This site asks a binder to cover the nonpolar side chains of a largely helical surface while also satisfying the charged groups scattered among them. The target is a bacterial winged helix-turn-helix domain-containing protein, and the binder is a nanobody. Nothing here has been measured: every structure and every effect on binding is computed.

Target sequence: MSIPKHDQIRVPALSLLADRGQLKLREFEQPLAKYFGLSDSEVQEEYDSGNGKIFYDRISWALSYMNMAGLLNKPKWGVYEINELGKERLKAPEVLNQFIAAQFTEQQVTWFNKPDSPVKRK

Starting nanobody: EVQLVESGGGLVQPGGSLRLSCAASGYDLSLYRRGWYRQAPGKGREFVAAIRVFGSTNYADSVKGRFTISRDNSKNTVYLQMNSLRAEDTAVYYCAAARSAYSEFRYWGQGTQVTVSS

This is the structural model for those sequences.
């Protein structure tokens, strides 16, 4: 019932790339919404601040973290694909978030998890 | 833990149809790659079909155009629709699952017999 956080989106998003190859950011929304069982209203839900759609933004952050961790290529502007390291990491999806976290310093992690961002919540 | 159970096998005439089901229990397999293999008497296990997490498929050449794999994640189940069956399709059919798109198939069912005979 709740909109997934970006670290819950990573494995499904990477799996979607494995299935379909290259995707633009907007092409992730509907397949992932279906996967998570989100209603149309949940997909369209915006932050109270008016800073855009929550689910779309969290997809963007999931892709950003995976790209920064070296799991994706961007063959064209706005287009993502899984690279060889991403394929290797997807062989053990249960530890993907642990792998990603290990690629960043404590300072980098704090920077990505800004206090006013709903992208990472415990 | 993870258990895969095939059903829907049986005896059918050439040209007939069967629909196999493979229900999974013990864990949600919605992010698993699912597939079907078969083994005829005295032969090795051969690939039949696979379906990836978001629905793309691939088939052995011998069944392409006749067999259709599909999945229903809400039932944790994968299906094999087999049309235009031939005597050479006679085999034990096994469903299989892999942890991800790039993992090998590590979970296997017990098999269901399909016999195509007049």
């Amino acid at each position: 019932m709740s909109i997934p956080k970006h670290d819950q989106i990573r494995v499904p998003a990477l799996s979607l790339l494995a299935d379909r190859g290259q995707l633009k950011l907007r092409e992730f929304e509907q397949p992932l919404a279906k996967y998570f069982g989100l209603s149309d209203s949940e997909v369209q839900e915006e932050y109270d601040s008016g800073n855009g759609k929550i689910f779309y933004d969290r997809i963007s952050w999931a892709l950003s973290y995976m790209n920064m961790a070296g799991l994706l290529n961007k063959p064209k502007w706005g287009v993502y694909e899984i690279n060889e390291l991403g394929k290797e990491r997807l062989k053990a999806p249960e530890v993907l978030n642990q792998f990603i976290a290990a690629q960043f310093t404590e300072q980098q992690v704090t920077w990505f998890n800004k206090p006013d961002s709903p992208v990472k919540r415990k | 833990e993870v258990q895969l159970v095939e059903s829907g096998g049986g005896l059918v005439q050439p040209g007939g149809s069967l629909r196999l089901s493979c229900a999974a229990s013990g864990y949600d397999l919605s992010l698993y790659r699912r597939g079907w293999y078969r083994q005829a008497p005295g032969k090795g296990r051969e690939f039949v079909a696979a379906i990836r997490v978001f629905g793309s498929t691939n088939y052995a050449d011998s069944v392409k155009g006749r067999f259709t794999i599909s999945r229903d994640n809400s039932k944790n189940t994968v299906y094999l629709q087999m049309n235009s069956l031939r005597a050479e399709d006679t085999a034990v059919y096994y469903c299989a699952a892999a942890r991800s798109a790039y993992s090998e198939f590590r979970y296997w069912g017990q098999g269901t017999q399909v016999t195509v005979s007049s």

Numbering is sequential along each chain, with no antibody scheme applied. At the start, the binder's CDR2 lies around target D19, with F54 reaching across target S15, L16, P31 and Y35. Binder L31, in CDR1, rests on target P12 and Y35. In CDR3, Y102 lies against target A18, I82, K87, L90 and K91, while R99, S100 and S103 make polar contacts nearby. Each trial edits the incumbent, the best design so far, and is compared with it.

## Trial 1: G55D

My read on G55D is a probable loss in affinity. In CDR2, the backbone of G55 hydrogen-bonds to target D19, whereas aspartate here only grazes it. Binder V53 gains a backbone bond to D19, but S56 loses one of its bonds there and Y102 loses target I82. A carboxylate beside another carboxylate is a plausible cause, as is the loss of glycine's backbone freedom. G55 stays.

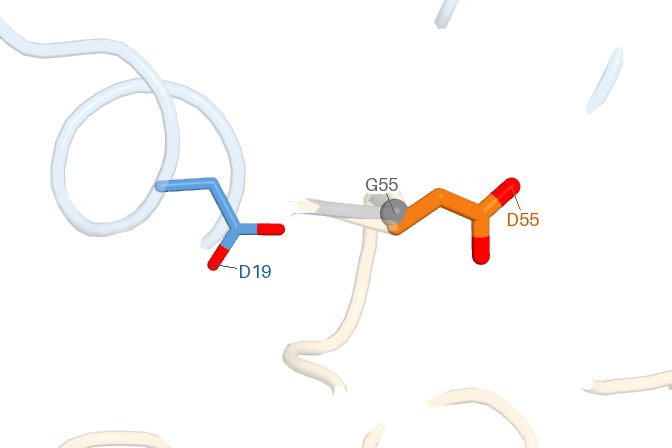
G55D beside target D19, with the old side chain in gray, the new one in orange and target residues in blue. The close-ups each come from a single predicted structure, whose polar contacts are dashed; the discussion ignores those that don't recur across predictions.

## Trial 2: R52G

Binding-wise, the R52G variant is predicted to be improved. R52 lies against target D19 but forms no salt bridge with it. Glycine gives up most of that contact, and the backbone of binder V53 gains a hydrogen bond to D19. Removing the bulky side chain may let CDR2 settle around the aspartate. This variant becomes the incumbent.

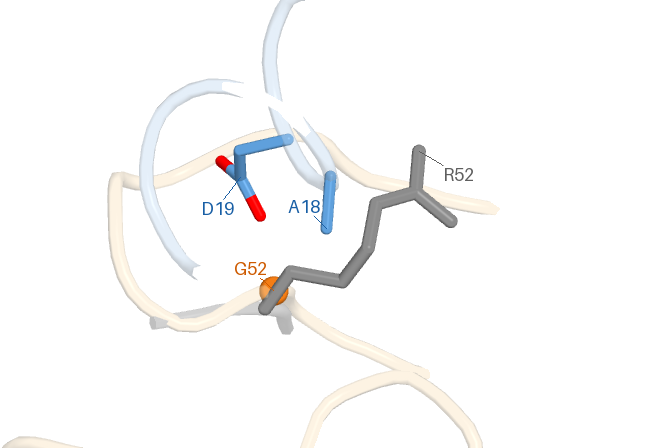
R52G with target A18 and D19.

## Trial 3: V53G

With V53G in place, predicted binding stays about level. Valine touches target S15 and bonds to D19 through its backbone, and glycine keeps only a faint contact with D19. Binder F54 trades its backbone bond to D19 for one to target R20 and picks up target L32, while binder R99 slips off target P93. These changes seem to cancel, and the incumbent keeps V53.

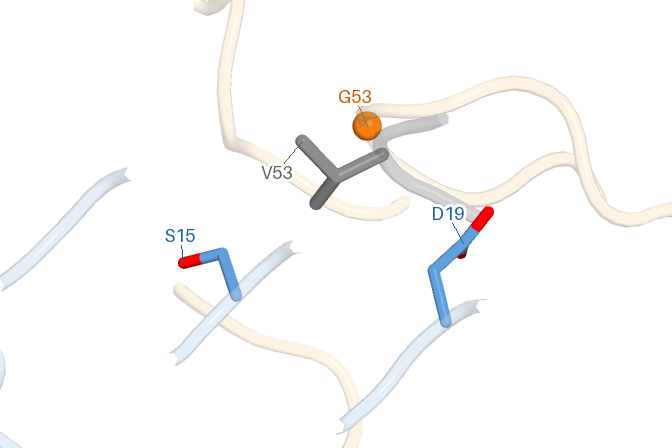
V53G with target S15 and D19.

## Trial 4: R99S

With R99S, the binder is expected to hold the target less firmly. R99, in CDR3, lies against target P93 and forms a salt bridge with E94. Serine only brushes K91 and P93, so it is probably too short to engage this loop. Packing and charge pairing disappear together, which leaves their separate worth unclear. The edit is dropped.

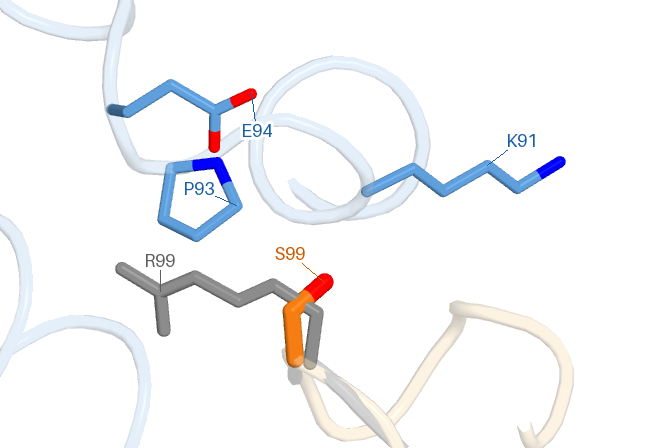
R99S with target K91, P93 and E94.

## Trial 5: R99Q

The binding outlook for R99Q is likely neutral. Glutamine keeps the contact with target P93 and replaces the salt bridge with hydrogen bonds to E94 and the backbone of K91. A neutral side chain with enough reach can apparently stand in for arginine, so the positive charge looks dispensable. The incumbent is unchanged.

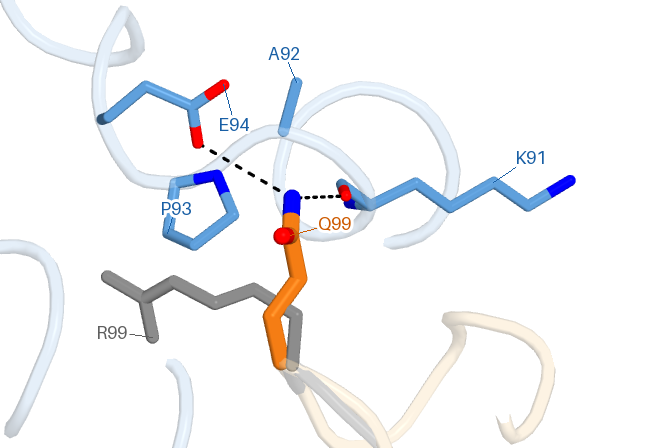
R99Q with target K91, A92, P93 and E94.

## Trial 6: S103E

When S103E is introduced into the incumbent, predicted binding is greatly weakened. S103, in CDR3, hydrogen-bonds to the backbone of target K91. The variant cannot be placed reliably on the target, so there are no new contacts to interpret. Glutamate is longer and lacks serine's hydroxyl donor, which may make it a poor partner for that backbone despite the lysine's positive charge. S103 stays.

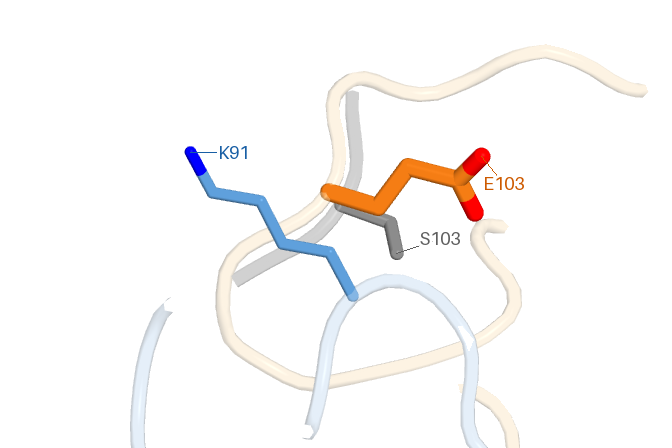
S103E beside target K91.

## Trial 7: Y102E

My read on Y102E is a probable large loss in affinity. The tyrosine lies against target A18, I82, K87, L90 and K91, and with glutamate the binding mode becomes uncertain. The lysines might seem to invite an acid, but their long hydrocarbon stems also offer a surface for a ring. I infer that broad packing matters more here than charge pairing. Y102 is kept.

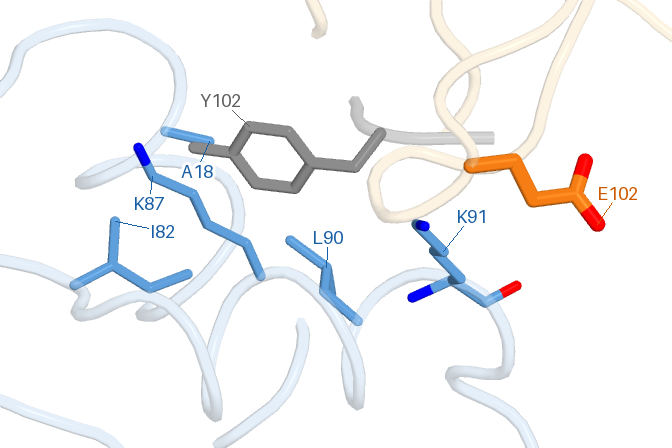
Y102E laid onto the earlier design's pose, with target A18, I82, K87, L90 and K91.

## Trial 8: S56R/N58D

The S56R/N58D variant is predicted to bind better. In CDR2, R56 keeps the backbone bond to target D19 and replaces serine's other hydrogen bond with packing against that residue. Position 58 has no steady target contact before or after. Binder F54 also extends its contacts to target P12 and L32. Arginine should suit an acidic neighbor, although no salt bridge appears and neither edit is tested alone. Both enter the incumbent.

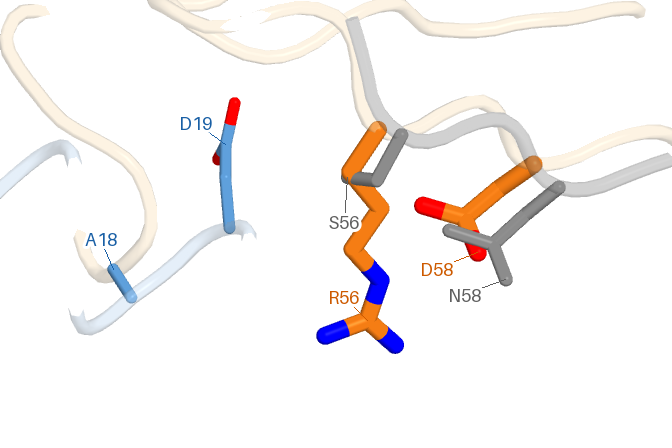
S56R/N58D with target A18 and D19.

## Trial 9: L31F

With L31F in place, predicted binding falls sharply. Leucine in CDR1 touches both target P12 and Y35, while phenylalanine keeps only Y35. The effect spreads to CDR2, where V53 loses target S15 and R56 loses its backbone bond to D19. The larger, rigid ring may fit poorly enough to shift the neighboring loop. L31 stays.

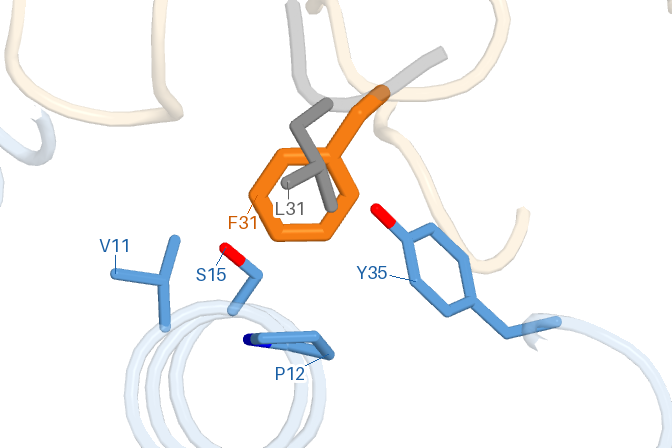
L31F with target V11, P12, S15 and Y35.

## Trial 10: R99L/Y102S

With R99L/Y102S, the binder is expected to hold the target far less firmly. The edits remove both the salt bridge to target E94 and the ring that lies against L90 and its neighbors, and no dependable complex emerges. Losing the tyrosine could be enough, given Y102E, but this pair cannot show what leucine does at position 99. Neither edit is kept.

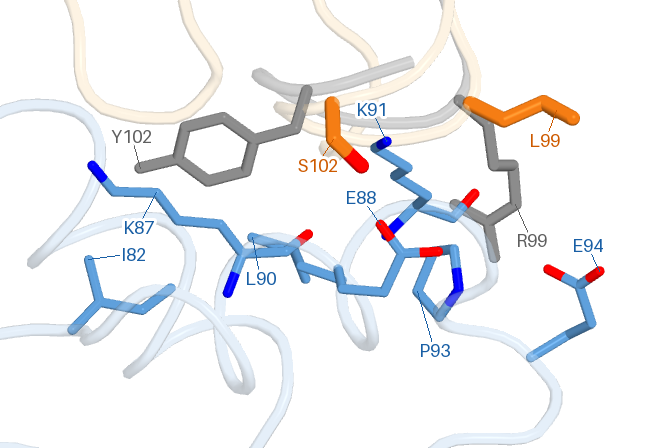
R99L/Y102S laid onto the earlier design's pose, with target I82, K87, E88, L90, K91, P93 and E94.

## Trial 11: V53L/F54L

The binding outlook for V53L/F54L is likely very negative. In the incumbent, V53 touches target S15, F54 spans P12, S15, L16, D19, P31, L32 and Y35, and both bond to D19 through their backbones. With leucines at both positions, the binder has no trustworthy placement. Crowding at 53 and lost coverage at 54 are both possible, and this trial cannot separate them. The incumbent stands.

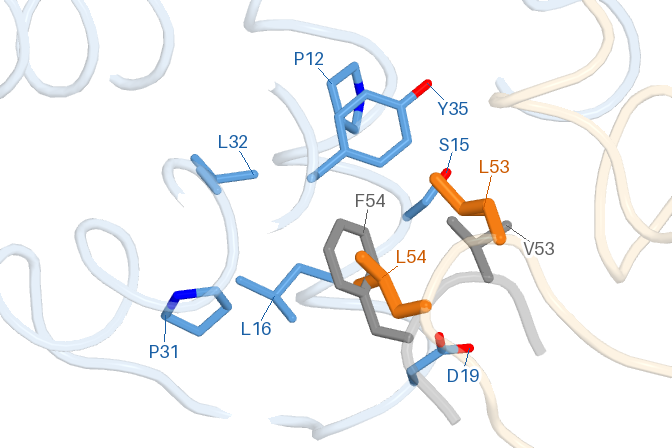
V53L/F54L with target P12, S15, L16, D19, P31, L32 and Y35.

## Trial 12: F54L

When F54L alone is introduced into the incumbent, predicted binding is greatly weakened. The placement is again unreliable, so this edit is sufficient to account for the previous result. Leucine preserves hydrophobicity, but probably cannot cover the patch around target L16, P31 and Y35 as a flat aromatic ring does. F54 stays.

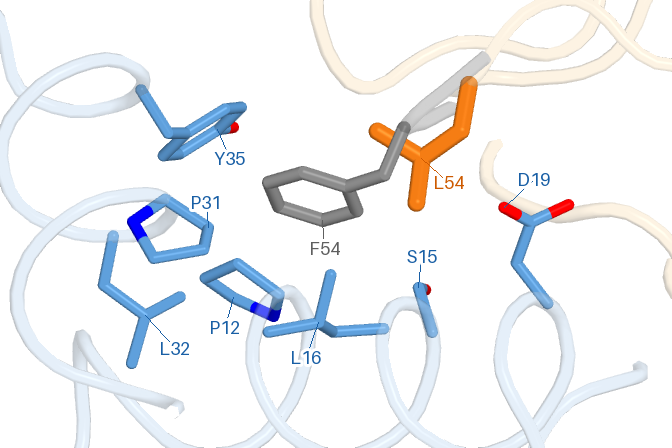
F54L with target P12, S15, L16, D19, P31, L32 and Y35.

## Trial 13: R99E

My read on R99E is a probable gain in affinity. Glutamate rests against target P93, but the salt bridge to E94 gives way to a close approach of like charges. The contacts do not explain the gain. Together with serine and glutamine, the result suggests that this position benefits from enough length to reach P93 and has no need of a positive charge. E99 joins the incumbent.

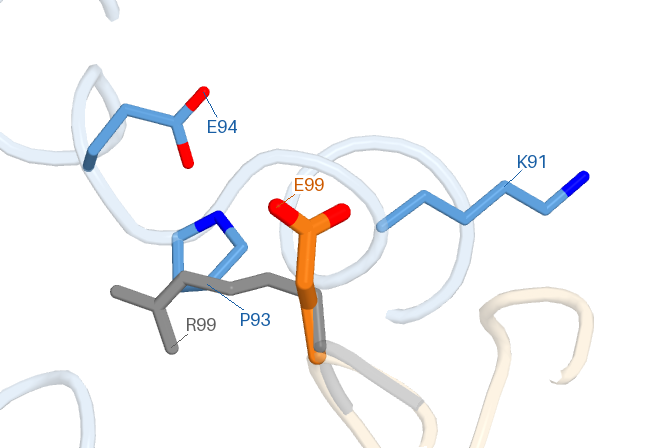
R99E with target K91, P93 and E94.

## Trial 14: F54L/Y102R

Binding-wise, the F54L/Y102R variant is predicted to be severely impaired. It removes the CDR2 ring from the patch around target L16 and the CDR3 ring from the patch around L90, leaving the complex ill-defined. Because F54L alone already causes a large predicted loss, little can be concluded about arginine at 102. Both aromatic residues stay.

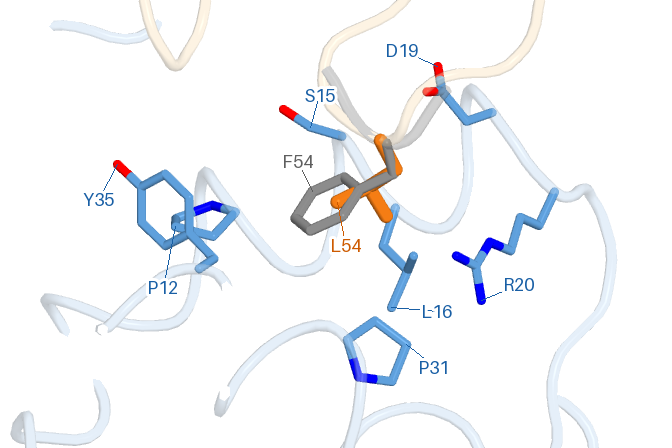
F54L from the F54L/Y102R variant, laid onto the earlier design's pose, with target P12, S15, L16, D19, R20, P31 and Y35.

## Trial 15: V53A

With V53A in place, predicted binding rises. Alanine gives up valine's contact with target S15 but keeps the backbone bond to D19. A methyl group may ease crowding without loosening the loop as glycine could, although the glycine trial used an earlier incumbent and no new contact accounts for the gain. A53 is carried forward.

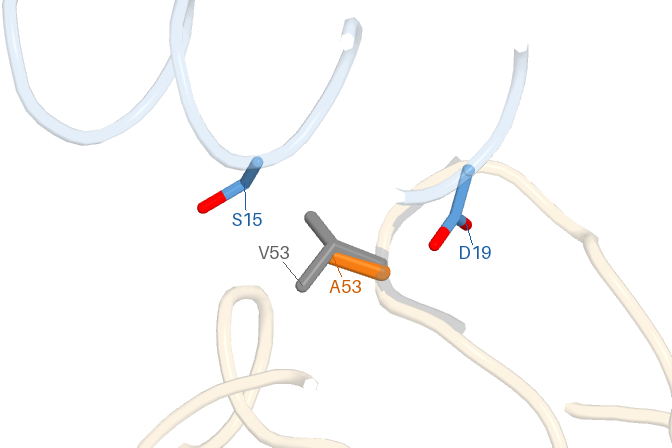
V53A with target S15 and D19.

## Trial 16: A53N

With A53N, the binder is expected to hold the target far less firmly. The backbone bond to target D19 survives and asparagine adds no contact, so the contacts alone leave the drop unexplained. One possibility is that a polar amide sits in a tight space without a hydrogen-bonding partner. A53 stays.

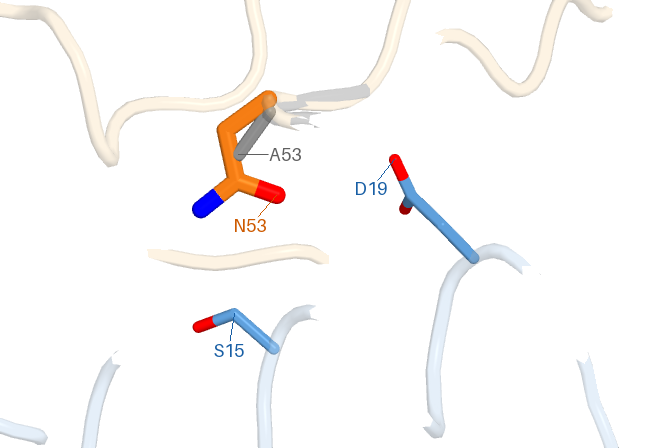
A53N with target S15 and D19.

## The resulting design

The best design overall carries R52G/V53A/S56R/N58D/R99E. It is predicted to bind far better than the starting nanobody, and its interface is modelled with confidence.

Final nanobody: EVQLVESGGGLVQPGGSLRLSCAASGYDLSLYRRGWYRQAPGKGREFVAAIGAFGRTDYADSVKGRFTISRDNSKNTVYLQMNSLRAEDTAVYYCAAAESAYSEFRYWGQGTQVTVSS

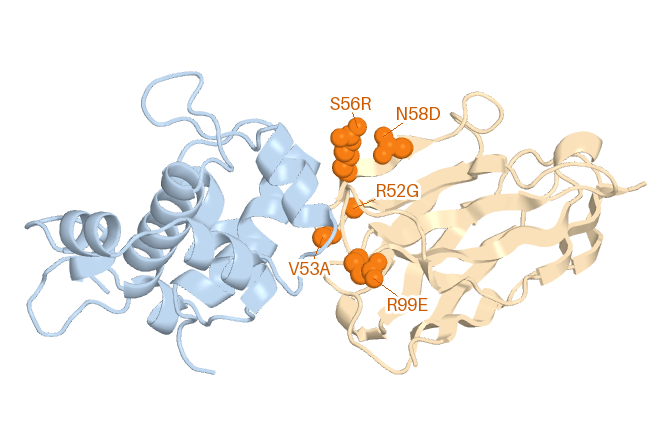
The whole final complex, with the target in pale blue, the binder in pale orange and the side chains that differ from the start as orange spheres.

## What this target wants

The predictions favor an aromatic anchor on each nonpolar patch: binder F54 against target S15, L16, P31 and Y35, and binder Y102 against target A18, K87, L90 and K91. Binder L31 adds a compact aliphatic contact with target P12 and Y35.

Around target D19, they favor backbone hydrogen bonds from binder positions 53 to 56, with glycine at 52 and 55 and alanine at 53. R56 and D58 are supported only as a pair. In CDR3, S100 and S103 bond to the backbone of target L90 and K91, though S100 was never varied. Position 99 appears to want a side chain long enough to reach target P93, with glutamate favored despite nearby E94.

The edits to avoid, on these predictions, are leucine at 54, phenylalanine at 31, asparagine at 53, serine at 99, and acids at 55, 102 or 103. Charge matching alone is a poor guide on this surface, where the models more consistently favor designs that preserve the aromatic packing and the backbone hydrogen bonds.